Mutating a nanobody against a phenylacetic acid degradation-related protein from Bacillota

Target sequence: METWLVNKVEELFKNNPLSSRLDINILSLGHGEVTMSMPITNEIHTNVYGFIHGGSFSTLADSVMGVACLTVGKLVVTSDMSVKFISNSKTSPEIIGLGKIIHNGKNLIITEAEIRDKNQHLLVKAQGSYFVQGSIEKASLL

Starting nanobody: QVQLVESGGGLVQPGRSLRLSCAASGYDISLGAIAWYRQAPGKQRELVASIYISGRTKYADSVKGRFTISRDNGKNTVYLQMNSLKPEDTAVYYCNVPAHGYWGQGTQVTVSS

In silico complex, binder last:
Amino acid sequence: METWLVNKVEELFKNNPLSSRLDINILSLGHGEVTMSMPITNEIHTNVYGFIHGGSFSTLADSVMGVACLTVGKLVVTSDMSVKFISNSKTSPEIIGLGKIIHNGKNLIITEAEIRDKNQHLLVKAQGSYFVQGSIEKASLL
Amino acid sequence: QVQLVESGGGLVQPGRSLRLSCAASGYDISLGAIAWYRQAPGKQRELVASIYISGRTKYADSVKGRFTISRDNGKNTVYLQMNSLKPEDTAVYYCNVPAHGYWGQGTQVTVSS
């Protein structure tokens, strides 16, 4: 990825209030591939039973898949997302999401995500579709 | 293909400083988060410090105010400045790329009178 695009992606993600409130962090940016972490803090990321909330999982999944679209220079909105909640934990301090583009279409991007704990145990599998709204503009250099 | 090579460890007295380096090859450190971990004998490996693409840093509570993580993307190298060293900082220190599970071989730091 070019340096200007990395900076734009980081800026767009930093300004996302939901990701900031959940303390989601970018671990790696590649072309059509994104890795992020989310810490698990009780009463922020957990449900009433002390397990990781389905919404926390879904936000991380949407984040890695949506930002993967940004890494190929496309601004997007979520069209749909399917999330399979496979396993959970009361004791994981952090979860890791990996998002990948499956199909980079002109108007529609298809993605997938996996979420694992620090021991690589699979917690979530997701797929999503993202409508292309435009291209990320390089800053004017005139 | 990817190599992370730590250096700068050694034997030092309490209260002294060391600077660790992690030189990366086959991986561009500007594209991901980099972390320092440590493992003392008989203990689990623990996170010491992280630096993210944005330049934001995180530290373990036990090292806050004493250790500083930094990087030089031009040299493809990450640093850990360790000040006010204590005997409990004695460990093997590892460089890590969390997104891909890349690890260095480690460098020994021993803090002893």

The site on the target combines strand residues N25 through L29 and T35, helix residues V6 and E10, and loop residues M1 and D23. Numbering is sequential along each chain, with no antibody scheme. All structures and binding outcomes here are predicted from models, not measured.

In the starting binder, L31 and A33 of CDR1 make backbone hydrogen bonds to target L29 and L27, and A33 also rests against L27. In CDR2, Y52 lies against target N25, I53 meets E10 and L29, R56 hydrogen-bonds to N25, and K58 forms a salt bridge with D23. A99 of CDR3 touches target L27, S28 and T35. Each trial mutates the current lead, initially this binder, and is compared with it.

Trial 1, variant R56K, gives a predicted gain in affinity. Lysine keeps arginine's hydrogen bond to target N25 and adds a salt bridge to D23. Its compact charged tip may be easier to place between the two. This becomes the current lead.

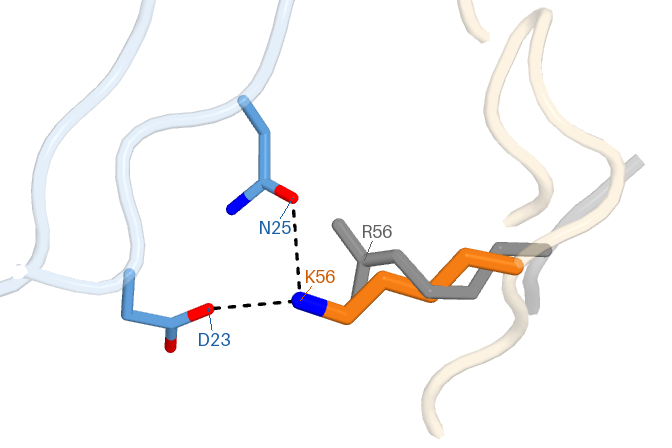
R56K beside target D23 and N25, with the old side chain gray, the new one orange and target residues blue. The close-ups each come from a single predicted structure, whose polar contacts are dashed; a bond that most other predictions lack is treated as absent in the text.

In trial 2, upon A99T, the complex is predicted to form much less readily. Alanine fits against target L27 and T35, while the threonine variant has no reliable placement. A branched side chain may be too bulky here. The mutation is dropped.

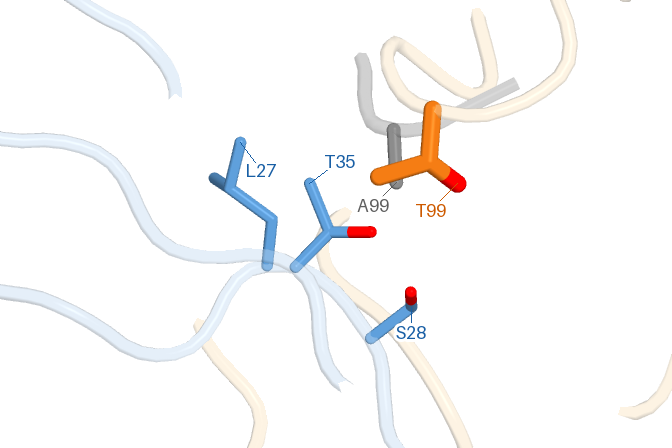
A99T with target L27, S28 and T35.

In trial 3, provided I34M and G101D are present, the binder's hold is expected to tighten. Neither position, in CDR1 and CDR3 respectively, steadily touches the target before or after, so contacts do not explain the gain. Both go into the current lead, with neither singled out.

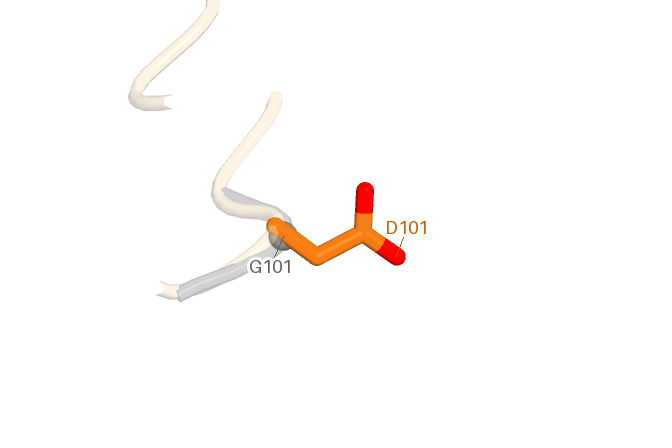
G101D, with no target residue close enough to draw.

Trial 4, A33N with I53L, is a large predicted regression. The old residues cover target L27, E10 and L29, but the variant cannot be placed with confidence. A larger, polar asparagine could sit badly against L27, or leucine's different branching could spoil the fit at 53. Neither is kept.

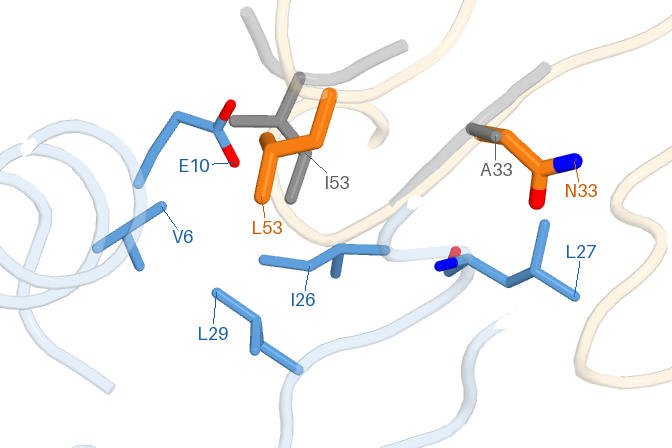
A33N and I53L with target V6, E10, I26, L27 and L29.

With S54W and K56R, in trial 5, the binder is expected to bind far less tightly. Serine in CDR2 touches only target E10, whereas tryptophan hydrogen-bonds to it and spreads over V6, V9, I26 and L29 too. R56 retains lysine's links to D23 and N25, but binder I53 loses E10. Tryptophan may displace its neighbor, though the return to arginine could also cost something. Despite the extra contact, both are discarded.

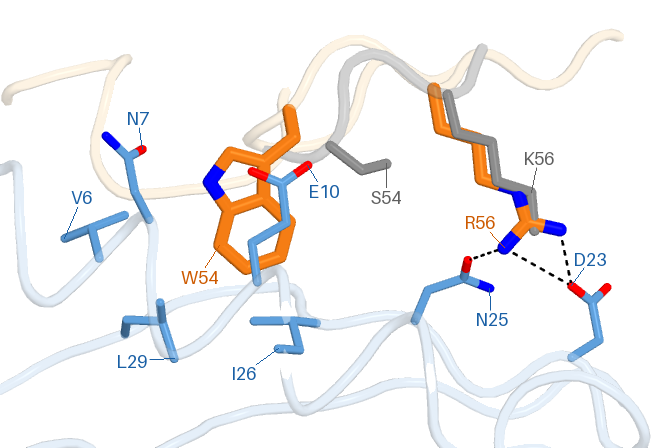
S54W and K56R with target V6, E10, D23, N25, I26 and L29.

Computationally, the trial 6 binder carrying I53W compares very unfavorably with the current lead. Isoleucine sits against target E10 and L29, and with tryptophan no dependable arrangement emerges. The large ring probably does not fit between helix and strand, and I53 stays.

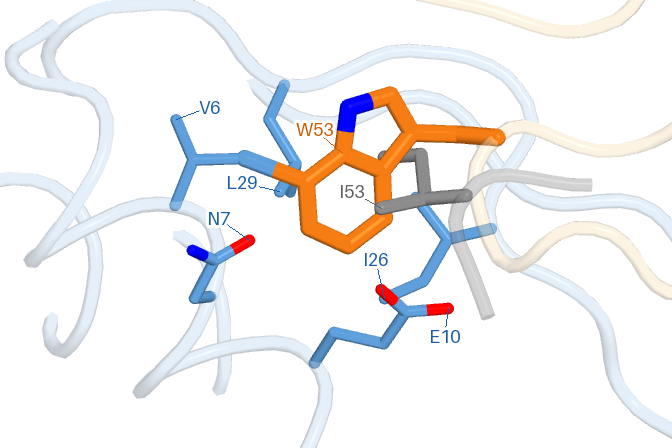
I53W with target V6, E10, I26 and L29.

Trial 7, variant L31N with G32I, shows essentially no change in predicted affinity. N31 preserves the backbone bond to target L29 and reaches V6. Glycine only grazes target L27 and S28, while I32 settles against S28. Binder I53 also gains S28, but S54 loses E10 and A99 loses S28. These shifts may cancel out, and the current lead stands.

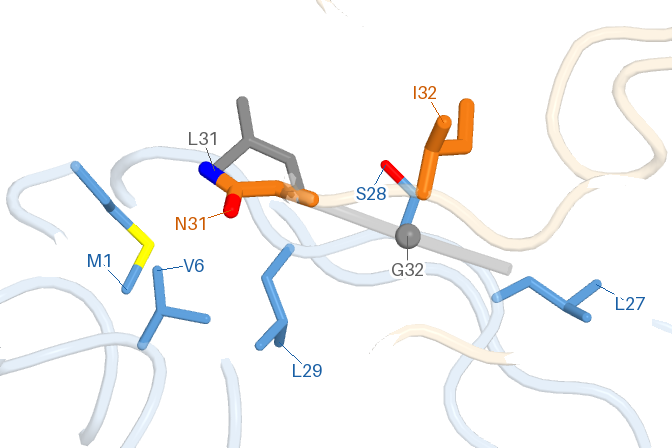
L31N and G32I with target M1, V6, L27, S28 and L29.

In trial 8, upon L31I, the complex is predicted to form about as readily. Either residue makes the bond to target L29, which uses main-chain atoms and so plausibly tolerates different side chains. L31 remains.

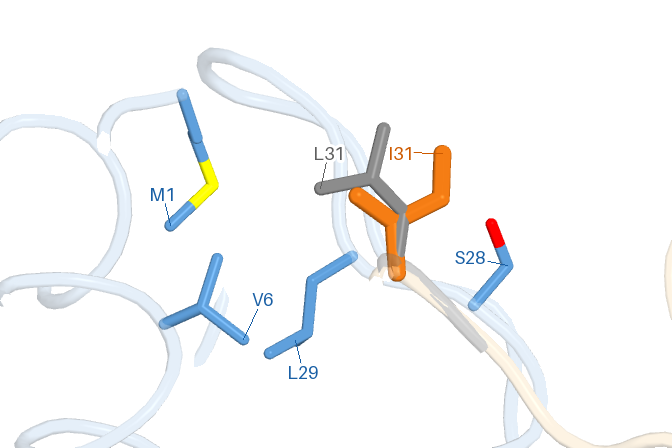
L31I with target M1, V6, S28 and L29.

In trial 9, provided G32K and Y52N are present, the modeled hold loosens sharply. K32 lies against target S28 and hydrogen-bonds to it, and binder L31 gains V6. However, N52 gives up tyrosine's contact with target N25, K56 loses both D23 and N25, and S54 loses E10. The tyrosine ring may help seat CDR2, although lysine at 32 could share the blame. Both are dropped.

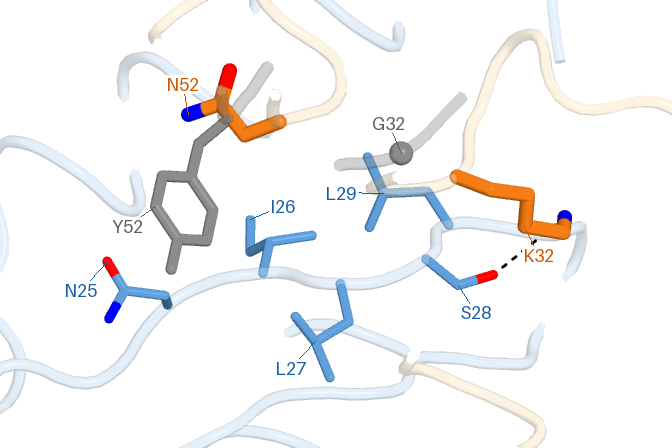
G32K and Y52N with target N25 through L29.

Trial 10, Y27I with Y52R, is a steep predicted step back. Binder Y27 in CDR1 only brushes target S28, and Y52 rests on N25. The variant yields no trustworthy placement. Position 52 is the likelier cause given its firmer contact, but this pair cannot establish that. Both tyrosines stay.

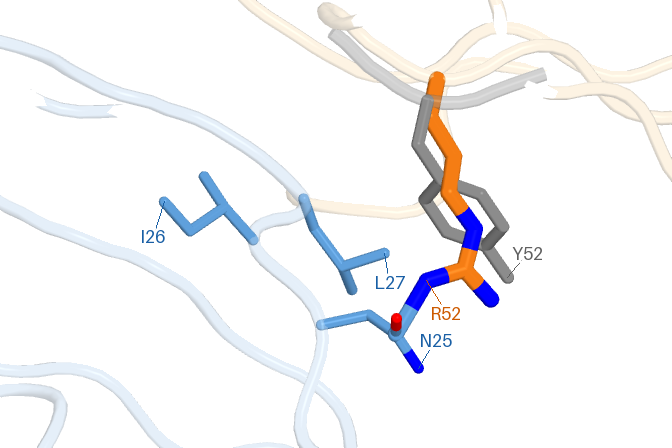
Y52R with target N25, I26 and L27.

With I53E, in trial 11, the binder is expected to bind much less tightly. Isoleucine's contacts with target E10 and L29 give way to an uncertain binding arrangement. Glutamate would put a negative charge beside acidic E10 and nonpolar L29, probably suiting neither. It is rejected.

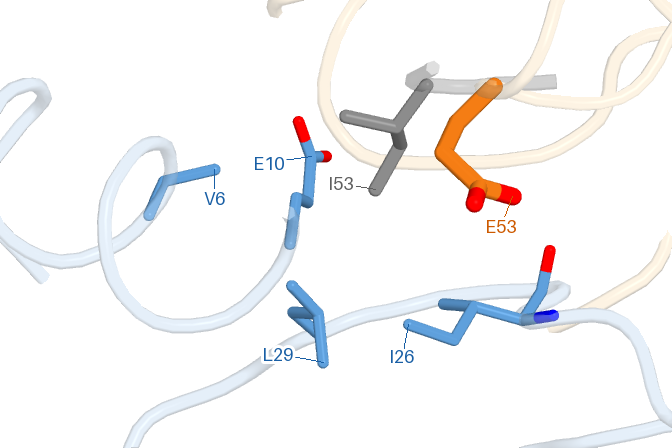
I53E with target V6, E10, I26 and L29.

Computationally, the trial 12 binder carrying L31F and G32V compares favorably with the current lead. F31 keeps the backbone bond to target L29 and adds contact with V6, while V32 turns glycine's glancing touch into packing against S28. Binder I53 gains S28, as S54 loses E10 and A99 loses S28. Trial 7 shows the same shifts without a gain, so the pattern alone is no explanation. Phenylalanine may suit nonpolar V6 better than asparagine does, or valine may fit better than isoleucine. The pair joins the current lead.

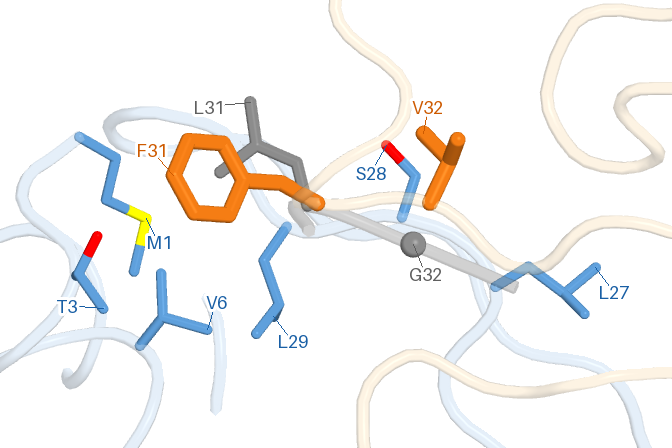
L31F and G32V with target M1, V6, L27, S28 and L29.

Trial 13, variant Y52R on its own, brings a large predicted loss in affinity. Tyrosine now lies across target N25 and L27, and the arginine variant has no convincing placement. A flexible, charged chain seems a poor substitute for a flat ring here, which also supports the suspicion from trial 10. Y52 is retained.

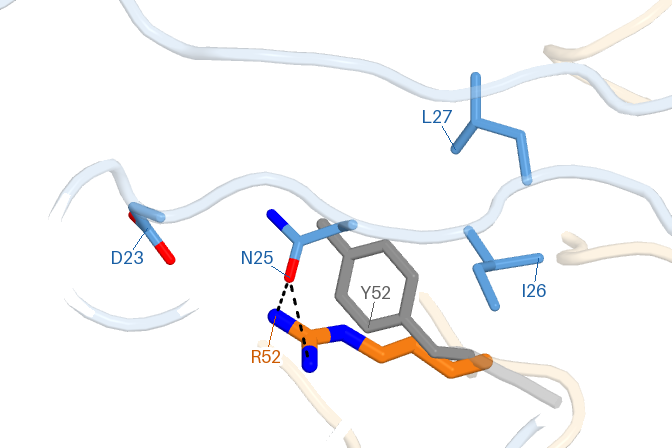
Y52R with target D23, N25, I26 and L27.

In trial 14, upon I53L and A99P, the complex is predicted to form far less readily. Leucine keeps target E10 and L29 but misses S28, and proline loses alanine's contacts with L27 and T35. Proline's rigid backbone may reshape CDR3, but neither mutation is tested alone. Neither is carried forward.

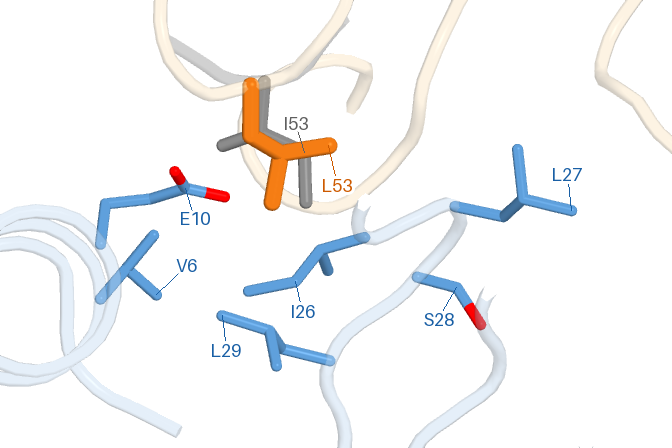
I53L with target V6, E10 and I26 through L29.

In trial 15, provided F31H and Y52R are present, the hold is expected to loosen greatly. H31 keeps target V6 and the L29 backbone bond, and adds M1. R52 touches and hydrogen-bonds to target N25 but leaves L27, which binder P98 now contacts. Meanwhile K56 loses D23 and N25, as in trial 9. Arginine may be competing with it for N25, and Y52R alone already fares badly, so histidine's effect is unclear. The current lead is unchanged.

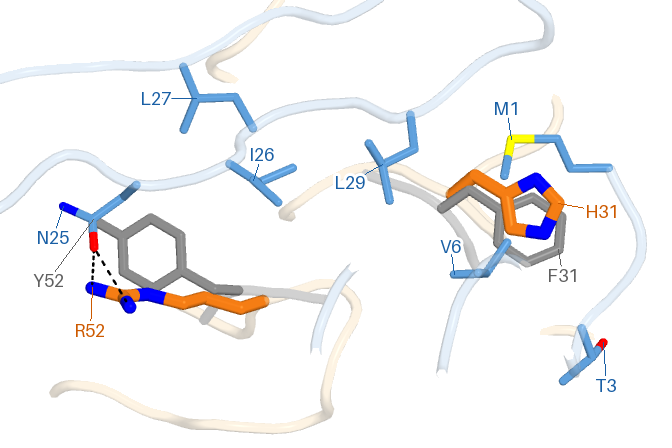
F31H and Y52R with target M1, V6, N25, L27 and L29.

Trial 16, A33P, is a large predicted regression. Alanine both rests on target L27 and pairs with its backbone, while the proline variant cannot be placed reliably. Proline has no backbone NH to donate and restricts the chain's shape, either of which could break that pairing. A33 stays.

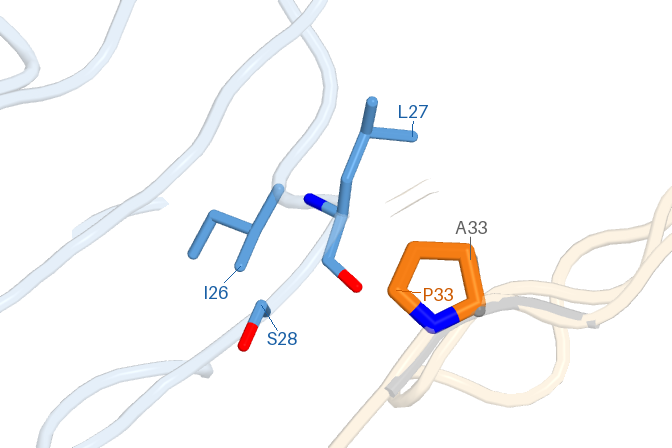
A33P laid onto the earlier design's pose, with target I26, L27 and S28.

The best design overall is the one from trial 12, carrying L31F, G32V, I34M, R56K and G101D. It is predicted to bind far better than the start, with moderate confidence in the modeled interface.

Final nanobody: QVQLVESGGGLVQPGRSLRLSCAASGYDISFVAMAWYRQAPGKQRELVASIYISGKTKYADSVKGRFTISRDNGKNTVYLQMNSLKPEDTAVYYCNVPAHDYWGQGTQVTVSS

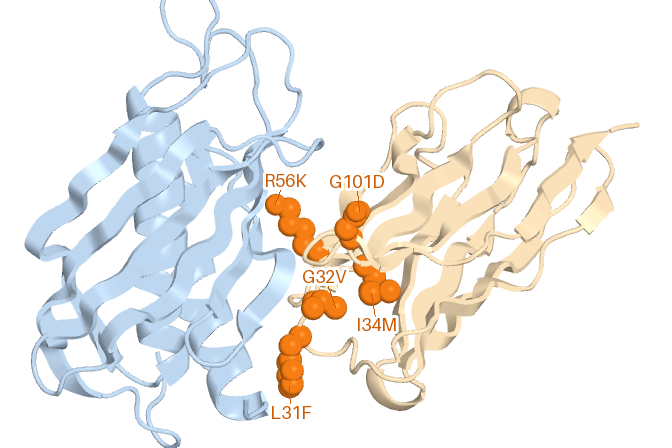
The final complex, target pale blue and binder pale orange, with side chains that differ from the start as orange spheres.

For this target, the predictions favor a binder that pairs its backbone at 31 and 33 with target L29 and L27. Side chains at 31 and 32 have some freedom, with phenylalanine against target V6 and valine against S28 the best combination tried. Alanine is favored at 33 and 99, where space around target L27 appears tight. In CDR2, the models prefer tyrosine at 52 across target N25 and L27, isoleucine at 53 against E10, S28 and L29, and lysine at 56 linking D23 and N25, with K58 also pairing with D23. M34 and D101 help as a pair for reasons the contacts leave open.

The predictions argue against proline at 33, threonine at 99, arginine at 52, and tryptophan or glutamate at 53. They also suggest caution with tryptophan at 54 and proline at 99, each tried only alongside another mutation, and with any new contact that comes at the expense of those CDR2 already makes.